Fitting an antibody to beta-L-arabinobiosidase

How does an antibody grip a surface where charged and polar side chains are mixed with only scattered nonpolar patches? Burying a polar group costs it its water, so the binder must offer something in return. That is the problem at this site on beta-L-arabinobiosidase (HypBA2) from Bifidobacterium longum subsp. longum. All structures and outcomes here come from computational prediction, not measurement.

The target sequence: TNVDSASKSTTNVAKDADVTGTTYAEKDTNYPAKNAVDGKTVMESFWGTKGSENKTDTLNIKFKDGKQKIDDIRLYFYQSSSSQTISGYAEPANYKLEYQKDDGTWAPIADQVRTPNYAGANYNRIQFTPVETTTIRVTFTPQAGMAVGVKEIEAYNT

The starting antibody variable domains: VH: QVQLVQSGAEVKKPGASVKVSCKAFGYTFTGHALHWVRQAPGQGLEWVGWINPNSGDTNYAQKFQGRVTMTRDTSISTAYMELSRLRSDDTAVYYCARVRWGYEAFDIWGQGTMVTVSS VL: DIQMTQSPSSVSASVGDRVTIACRASESISSYLNWYQQRPGKAPQLLIYAASRLQSGVPSRFSGSGSGTDFTLTINSLQPEDFATYYCQQSWYYPWTFGGGTKLEIK

Modelled complex:
Amino acid sequence: TNVDSASKSTTNVAKDADVTGTTYAEKDTNYPAKNAVDGKTVMESFWGTKGSENKTDTLNIKFKDGKQKIDDIRLYFYQSSSSQTISGYAEPANYKLEYQKDDGTWAPIADQVRTPNYAGANYNRIQFTPVETTTIRVTFTPQAGMAVGVKEIEAYNT
Amino acid sequence: QVQLVQSGAEVKKPGASVKVSCKAFGYTFTGHALHWVRQAPGQGLEWVGWINPNSGDTNYAQKFQGRVTMTRDTSISTAYMELSRLRSDDTAVYYCARVRWGYEAFDIWGQGTMVTVSS
Amino acid sequence: DIQMTQSPSSVSASVGDRVTIACRASESISSYLNWYQQRPGKAPQLLIYAASRLQSGVPSRFSGSGSGTDFTLTINSLQPEDFATYYCQQSWYYPWTFGGGTKLEIK
Repeated sequence: TNVDSASKSTTNVAKDADVTGTTYAEKDTNYPAKNAVDGKTVMESFWGTKGSENKTDTLNIKFKDGKQKIDDIRLYFYQSSSSQTISGYAEPANYKLEYQKDDGTWAPIADQVRTPNYAGANYNRIQFTPVETTTIRVTFTPQAGMAVGVKEIEAYNT
Repeated sequence: QVQLVQSGAEVKKPGASVKVSCKAFGYTFTGHALHWVRQAPGQGLEWVGWINPNSGDTNYAQKFQGRVTMTRDTSISTAYMELSRLRSDDTAVYYCARVRWGYEAFDIWGQGTMVTVSS
Repeated sequence: DIQMTQSPSSVSASVGDRVTIACRASESISSYLNWYQQRPGKAPQLLIYAASRLQSGVPSRFSGSGSGTDFTLTINSLQPEDFATYYCQQSWYYPWTFGGGTKLEIK
């Protein structure tokens, strides 16, 4: 068994984060940005970009407890099924992970190992050289004709 | 050891098509996006598009939409770019290049394939 | 599309000189700015990624700086092998675009 996998996740520092800097939320639905940090990975609790006219949209995650050391991000996407009333969502074509430096500027998170390498339909784990930051953001490029739904983003120090 | 090896130079007439190959060595072919970039003689670099070698999904610059097709054969770790309805201003060296996630930078380039379009 | 403006278009310099090349994006690209070196007849090679990070195997006399829209490549103590064309490139969003290049020539 893989005891290390089960025991490494002590605290998700992204849970209940301030998402105010997020660029878009679906206007007429219950898919606001806070759904991505509420600790739920169920299909009804996601941040959705349906209706956005932006070429990309950014989910902004300011940790509630200030500066944190992190090395492990987990992203859970919502994917519409053909038989469901919540339509038009698929994993993004691409996503960019950044952290905010002390001087307020943004830098790409370096040395990423992604599992899977491309955005997976549901679960994505991104491991990287540790950073110390108050804020991360993720910028999503949608697939053509689709919107992006994020069920949860989690951040850990493992 | 990590390298991208491209097919040889091509001479084509206007209106024809060309298919350039790019074979990957020394890394897991399906694990990195492959992009195509061209350079006309004496000119700068121009992005053509990319392919996800795992899924086969593609993204093309609008300029090439409808004329370019990018494919791959995972059994031989090879990507292809086909450009149709060639015209003289398609004369260029065509490069394939690997992207490493998180950096979004071209860390490995093929040697280039010269495509000459003349009547 | 994000336009990348690179200056100067050419520079003449001597071995041992310090050279600075500028790159400006038409809108913010965060730190998604890469620098490539292209020697005559060869494919480009990555020098700097994420604005300031040195690619493995690249000599420390190369450095990059900037974020947002304004970026700089600096080459300290030029060597004979550094005479090449240099390109900046943004990877913030598609289409990815390159600067027009800076040709560095021996004086």

Numbering is sequential along each chain, with no antibody scheme applied. Initially, the heavy chain meets target loop residues A110, D111, N117 and Y118, while the light chain covers target strand residues K96, E98 and P108. Each mutant is compared with the working design, the best so far.

The first mutant swaps heavy-chain G to H at position 31 and N to M at position 52. The glycine's backbone hydrogen-bonds to target N117, and the asparagine rests against target Y118. The modelled interface deteriorates sharply, and the swaps are dropped. The antibody cannot be placed reliably, so contacts offer no explanation.

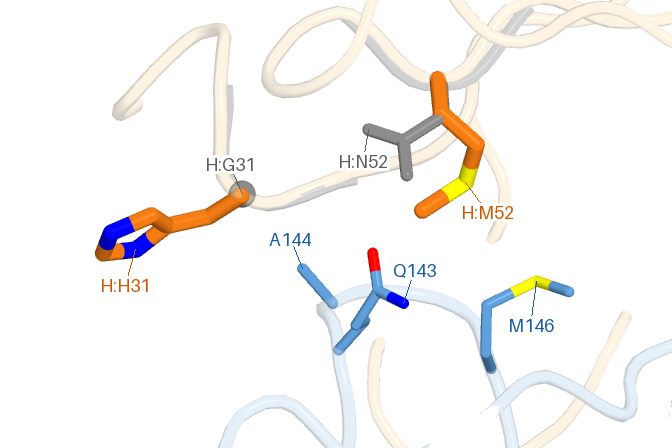
Heavy-chain G to H at position 31 and N to M at position 52 near target Q143, A144 and M146, with the old binder overlaid on the new pose, old side chains gray, new ones orange and target residues blue. The close-ups each come from a single predicted structure, whose polar contacts are dashed; the text follows the consensus of the predictions, so the two can differ.

Next come heavy-chain W to L at position 101, light-chain Y to V at position 32 and light-chain R to V at position 53. The tryptophan lies against target R114, N117 and Y118, the tyrosine against target K96, E98 and P108, and the arginine against target A110. This set is predicted to weaken binding greatly and is discarded. No trustworthy pose emerges. Losing broad aromatic surfaces is a plausible cause, though no swap is isolated.

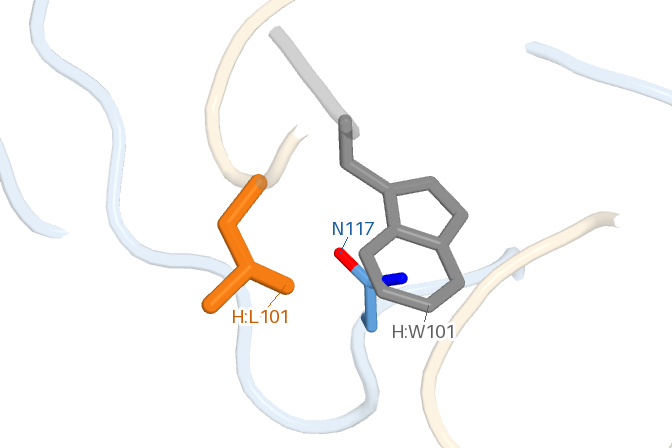
Heavy-chain W to L at position 101 near target N117, with the old binder overlaid on the new pose.

Another mutant changes heavy-chain N to Y at position 54 and E to D at position 104. The asparagine contacts target Y118, while the glutamate only grazes target N94 and K96. The modelled interface holds level, so the starting design stays. The tyrosine keeps the contact with target Y118, and the aspartate hydrogen-bonds to target N94 and forms a salt bridge with K96, without evident net benefit.

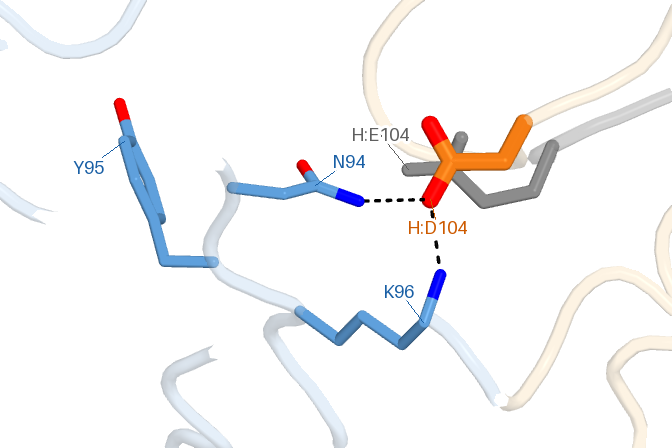
Heavy-chain E to D at position 104 beside target N94, Y95 and K96.

Heavy-chain E to D at position 104 returns with heavy-chain A to G at position 33 and D to N at position 57. The alanine's backbone bonds to target Y118, and the aspartate at 57 has no stable contact. The modelled interface improves slightly, making this the working design. Heavy-chain D104 again pairs with target K96, while the other new residues have no lasting partner. The shorter acid may position its charge better, but the credit belongs to the set.

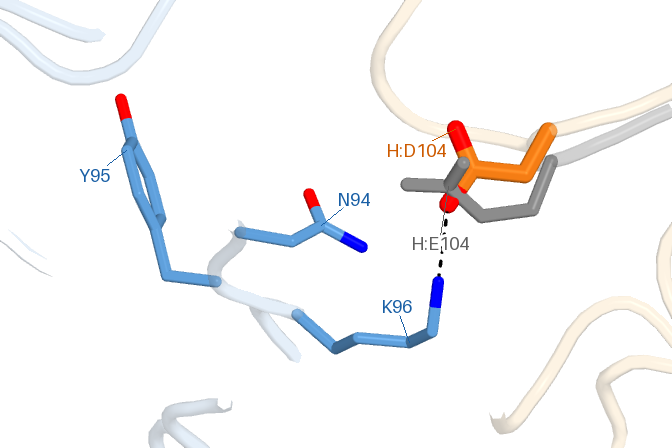
Heavy-chain E to D at position 104 with target N94, Y95 and K96.

The next swaps are heavy-chain G to W at position 33, heavy-chain W to H at position 101 and light-chain Y to T at position 93. The glycine has no regular partner, the tryptophan touches target N117, and the tyrosine covers target K55 and T56. Predicted binding weakens, and none is kept. Heavy-chain W33 reaches target A93 and heavy-chain H101 bonds to target N117, but the threonine merely brushes target K55. The new contacts may not repay the lost aromatic packing.

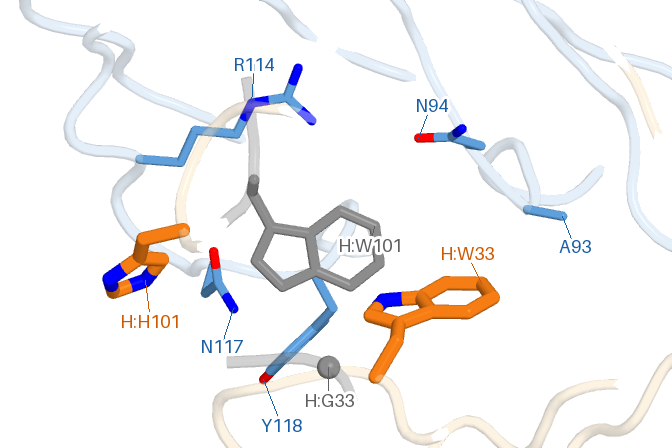
Heavy-chain G to W at position 33 and W to H at position 101 among target A93, N94, R114, N117 and Y118.

A light-chain mutant swaps W to G at position 92 and Y to L at position 93. The tryptophan leans on target K96 and T139, and the tyrosine on target K55 and T56. The modelled interface deteriorates, so both rings stay. Glycine hardly reaches target K96, and leucine retains only target K55. Rings probably suit this patch because they can lie along lysine's hydrocarbon stem.

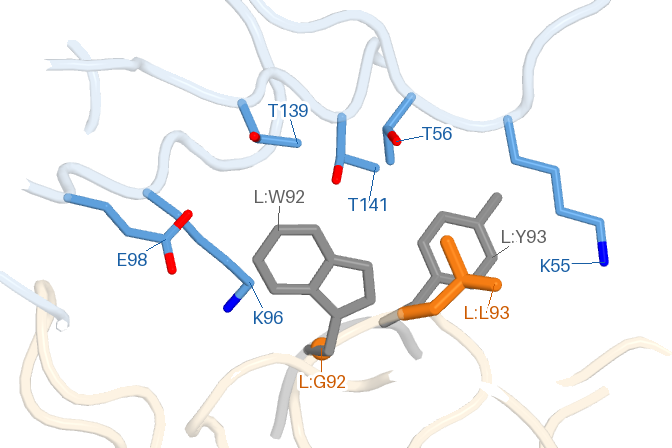
Light-chain W to G at position 92 and Y to L at position 93 near target K55, T56, K96 and T139.

Heavy-chain G to A at position 102 alters a residue that skims target P108, I109, Q112 and R114. This is predicted to strengthen binding and is carried forward. The alanine nestles against target Q112, suggesting that its methyl group fills a small gap. Elsewhere, heavy-chain N57 gains a hydrogen bond to target Q143.

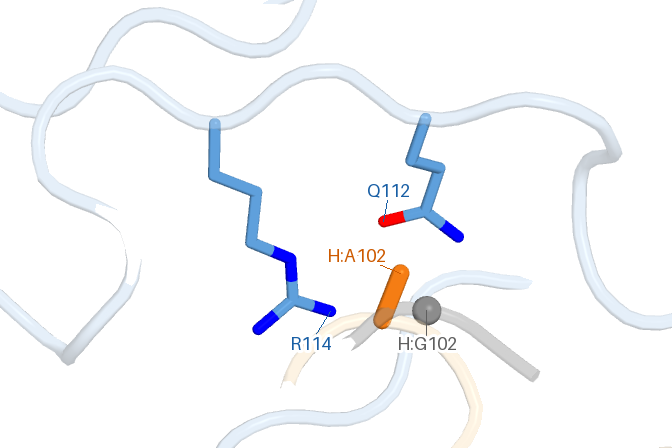
Heavy-chain G to A at position 102 beside target Q112 and R114.

The following mutant combines heavy-chain G to A at position 33, which lacks a steady contact, with A to G at position 102, which touches target Q112. Predicted binding scarcely changes, and the working design stands. The new alanine finds no partner, and the packing on target Q112 fades. Alanine at 33 may compensate indirectly.

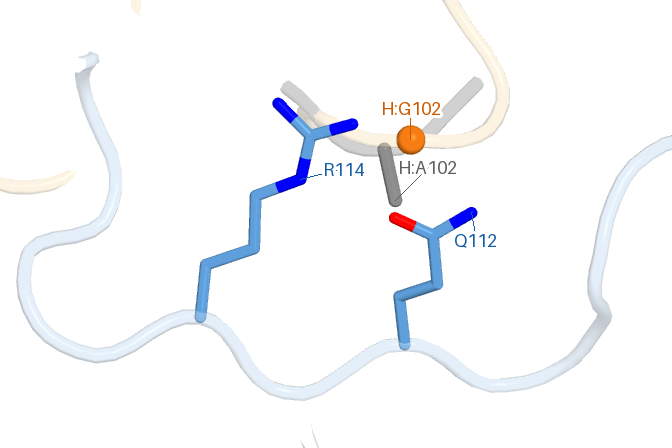
Heavy-chain A to G at position 102 beside target Q112 and R114.

Heavy-chain N to M at position 52 now accompanies light-chain Y to W at position 94. The asparagine grazes target Y118, and the tyrosine sits against target T141. The modelled interface is about as good as before, and neither swap is adopted. Methionine settles against target Y118, while tryptophan spans target A93 and T141. This tolerance of methionine casts suspicion on the first mutant's histidine, although the backgrounds differ.

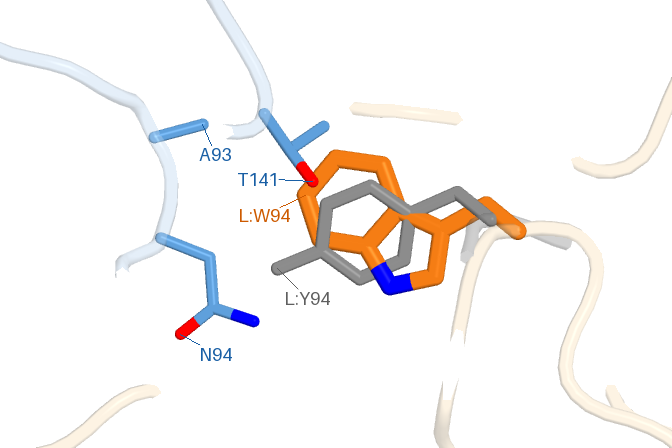
Light-chain Y to W at position 94 near target A93, N94 and T141.

Next are heavy-chain N to I at position 54 and light-chain W to Y at position 92. The asparagine touches and hydrogen-bonds to target Y118, and the tryptophan covers target K96 and T139. Expected binding stays much the same, leaving the working design in place. Isoleucine still contacts target Y118, and tyrosine target K96, so a smaller ring seems adequate at light-chain position 92.

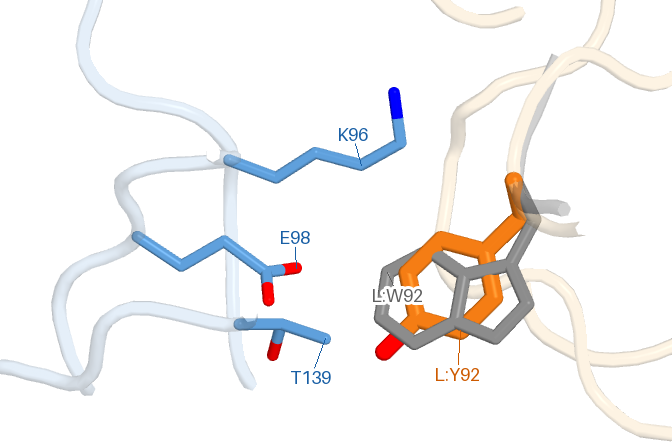
Light-chain W to Y at position 92 near target K96, E98 and T139.

Another pairing swaps heavy-chain G to L at position 33 and A to G at position 102. The old glycine has no stable partner, and the alanine meets target Q112. The modelled interface improves, and both swaps enter the working design. Leucine makes no lasting target contact and the new glycine only glancing ones, but heavy-chain T30, N52 and N54 gain hydrogen bonds to target N117. The otherwise identical mutant with alanine at 33 brought no gain, which points to leucine, perhaps acting by reshaping the neighboring loops.

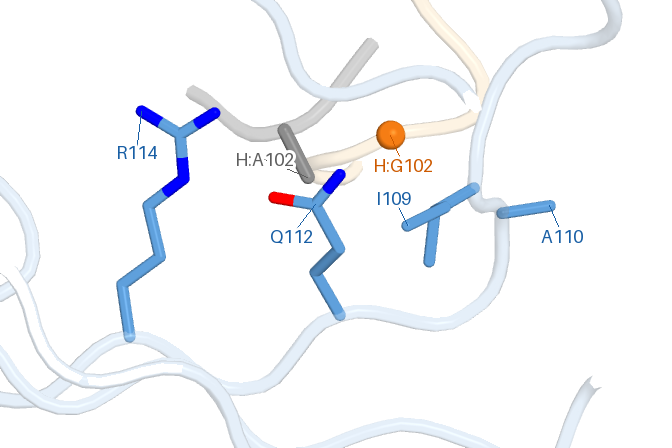
Heavy-chain A to G at position 102 among target I109, A110, Q112 and R114.

Light-chain R to Q at position 53 replaces an arginine that now hydrogen-bonds to target Y99. The modelled interface is essentially unchanged, and arginine stays. Glutamine makes no persistent contact, while heavy-chain Y103 gains a bond to target D111. The arginine's bond appears dispensable or readily offset.

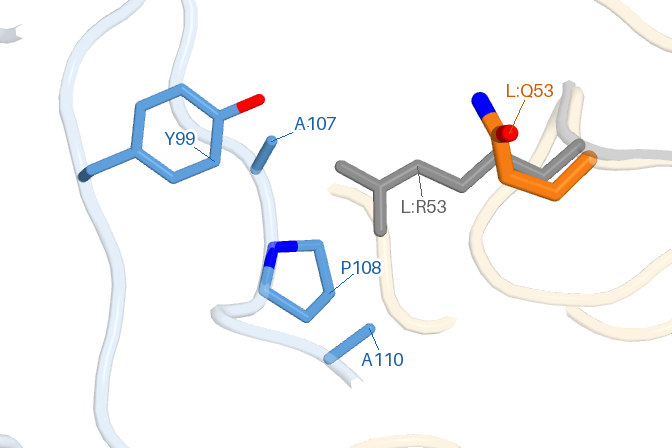
Light-chain R to Q at position 53 near target Y99, A107, P108 and A110.

Heavy-chain L to A at position 33 then joins light-chain Y to T at position 93 and W to Y at position 96. Of the old residues, only the tyrosine consistently touches the target, at K55 and T56. The combination is predicted to weaken binding and is set aside. The pose shifts: the alanine's backbone bonds to target Y118 and the new tyrosine to target N94 and K96, but the threonine makes little contact, and heavy-chain T30, N52 and N54 lose their bonds to target N117. Either loss could contribute.

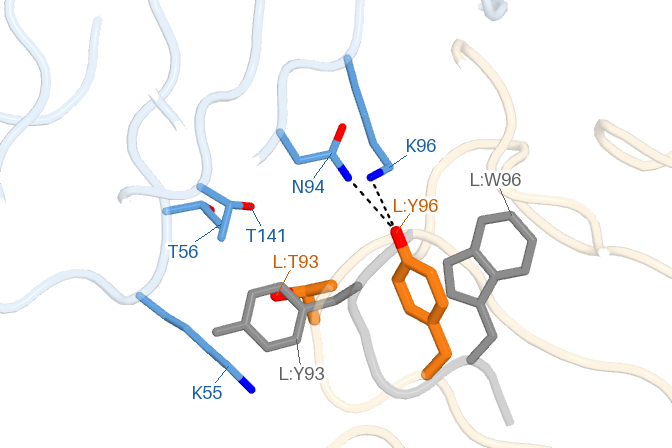
Light-chain Y to T at position 93 and W to Y at position 96 near target K55, T56, N94 and K96.

Heavy-chain N to S at position 52 changes a side chain that hydrogen-bonds to the backbone of target N117. Predicted binding weakens greatly, so asparagine remains. Serine still bonds to target N117, but heavy-chain N54 lets go of that residue, and heavy-chain W101 loses its backbone bond with target Q112. Since methionine was tolerated in an earlier background, side-chain reach may matter as well as hydrogen bonding.

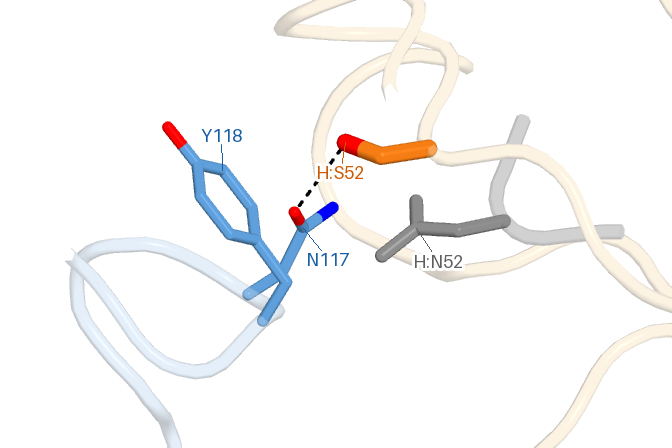
Heavy-chain N to S at position 52 beside target N117 and Y118.

The best design overall carries heavy-chain A to L at position 33, D to N at position 57 and E to D at position 104, with the light chain unchanged. Its interface is confidently modelled and predicted to be far better than the starting one.

Its sequence: VH: QVQLVQSGAEVKKPGASVKVSCKAFGYTFTGHLLHWVRQAPGQGLEWVGWINPNSGNTNYAQKFQGRVTMTRDTSISTAYMELSRLRSDDTAVYYCARVRWGYDAFDIWGQGTMVTVSS VL: DIQMTQSPSSVSASVGDRVTIACRASESISSYLNWYQQRPGKAPQLLIYAASRLQSGVPSRFSGSGSGTDFTLTINSLQPEDFATYYCQQSWYYPWTFGGGTKLEIK

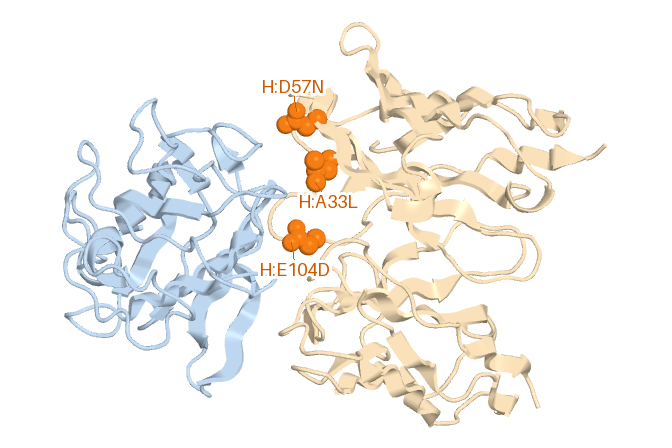
The whole final complex, with the target pale blue, the binder pale orange and side chains that differ from the start as orange spheres.

Against this target, the predictions favor hydrogen bonds around target N117, supplied by the heavy-chain T30 backbone, N52 and N54, with heavy-chain leucine at 33 apparently helping indirectly. Around target K96, the favored design places a short acid at heavy-chain 104 and aromatic rings at light-chain 32 and 92. Light-chain Y93 covers target K55 and T56, while heavy-chain W101 and Y103 lie along the target stretch from A110 to N117.

The predictions argue against serine at heavy-chain 52 and, less certainly because those swaps came in groups, against histidine at heavy-chain 31 or trading the contacting aromatics for much smaller residues. They also give little reward for an added hydrogen bond when the surrounding contacts are lost.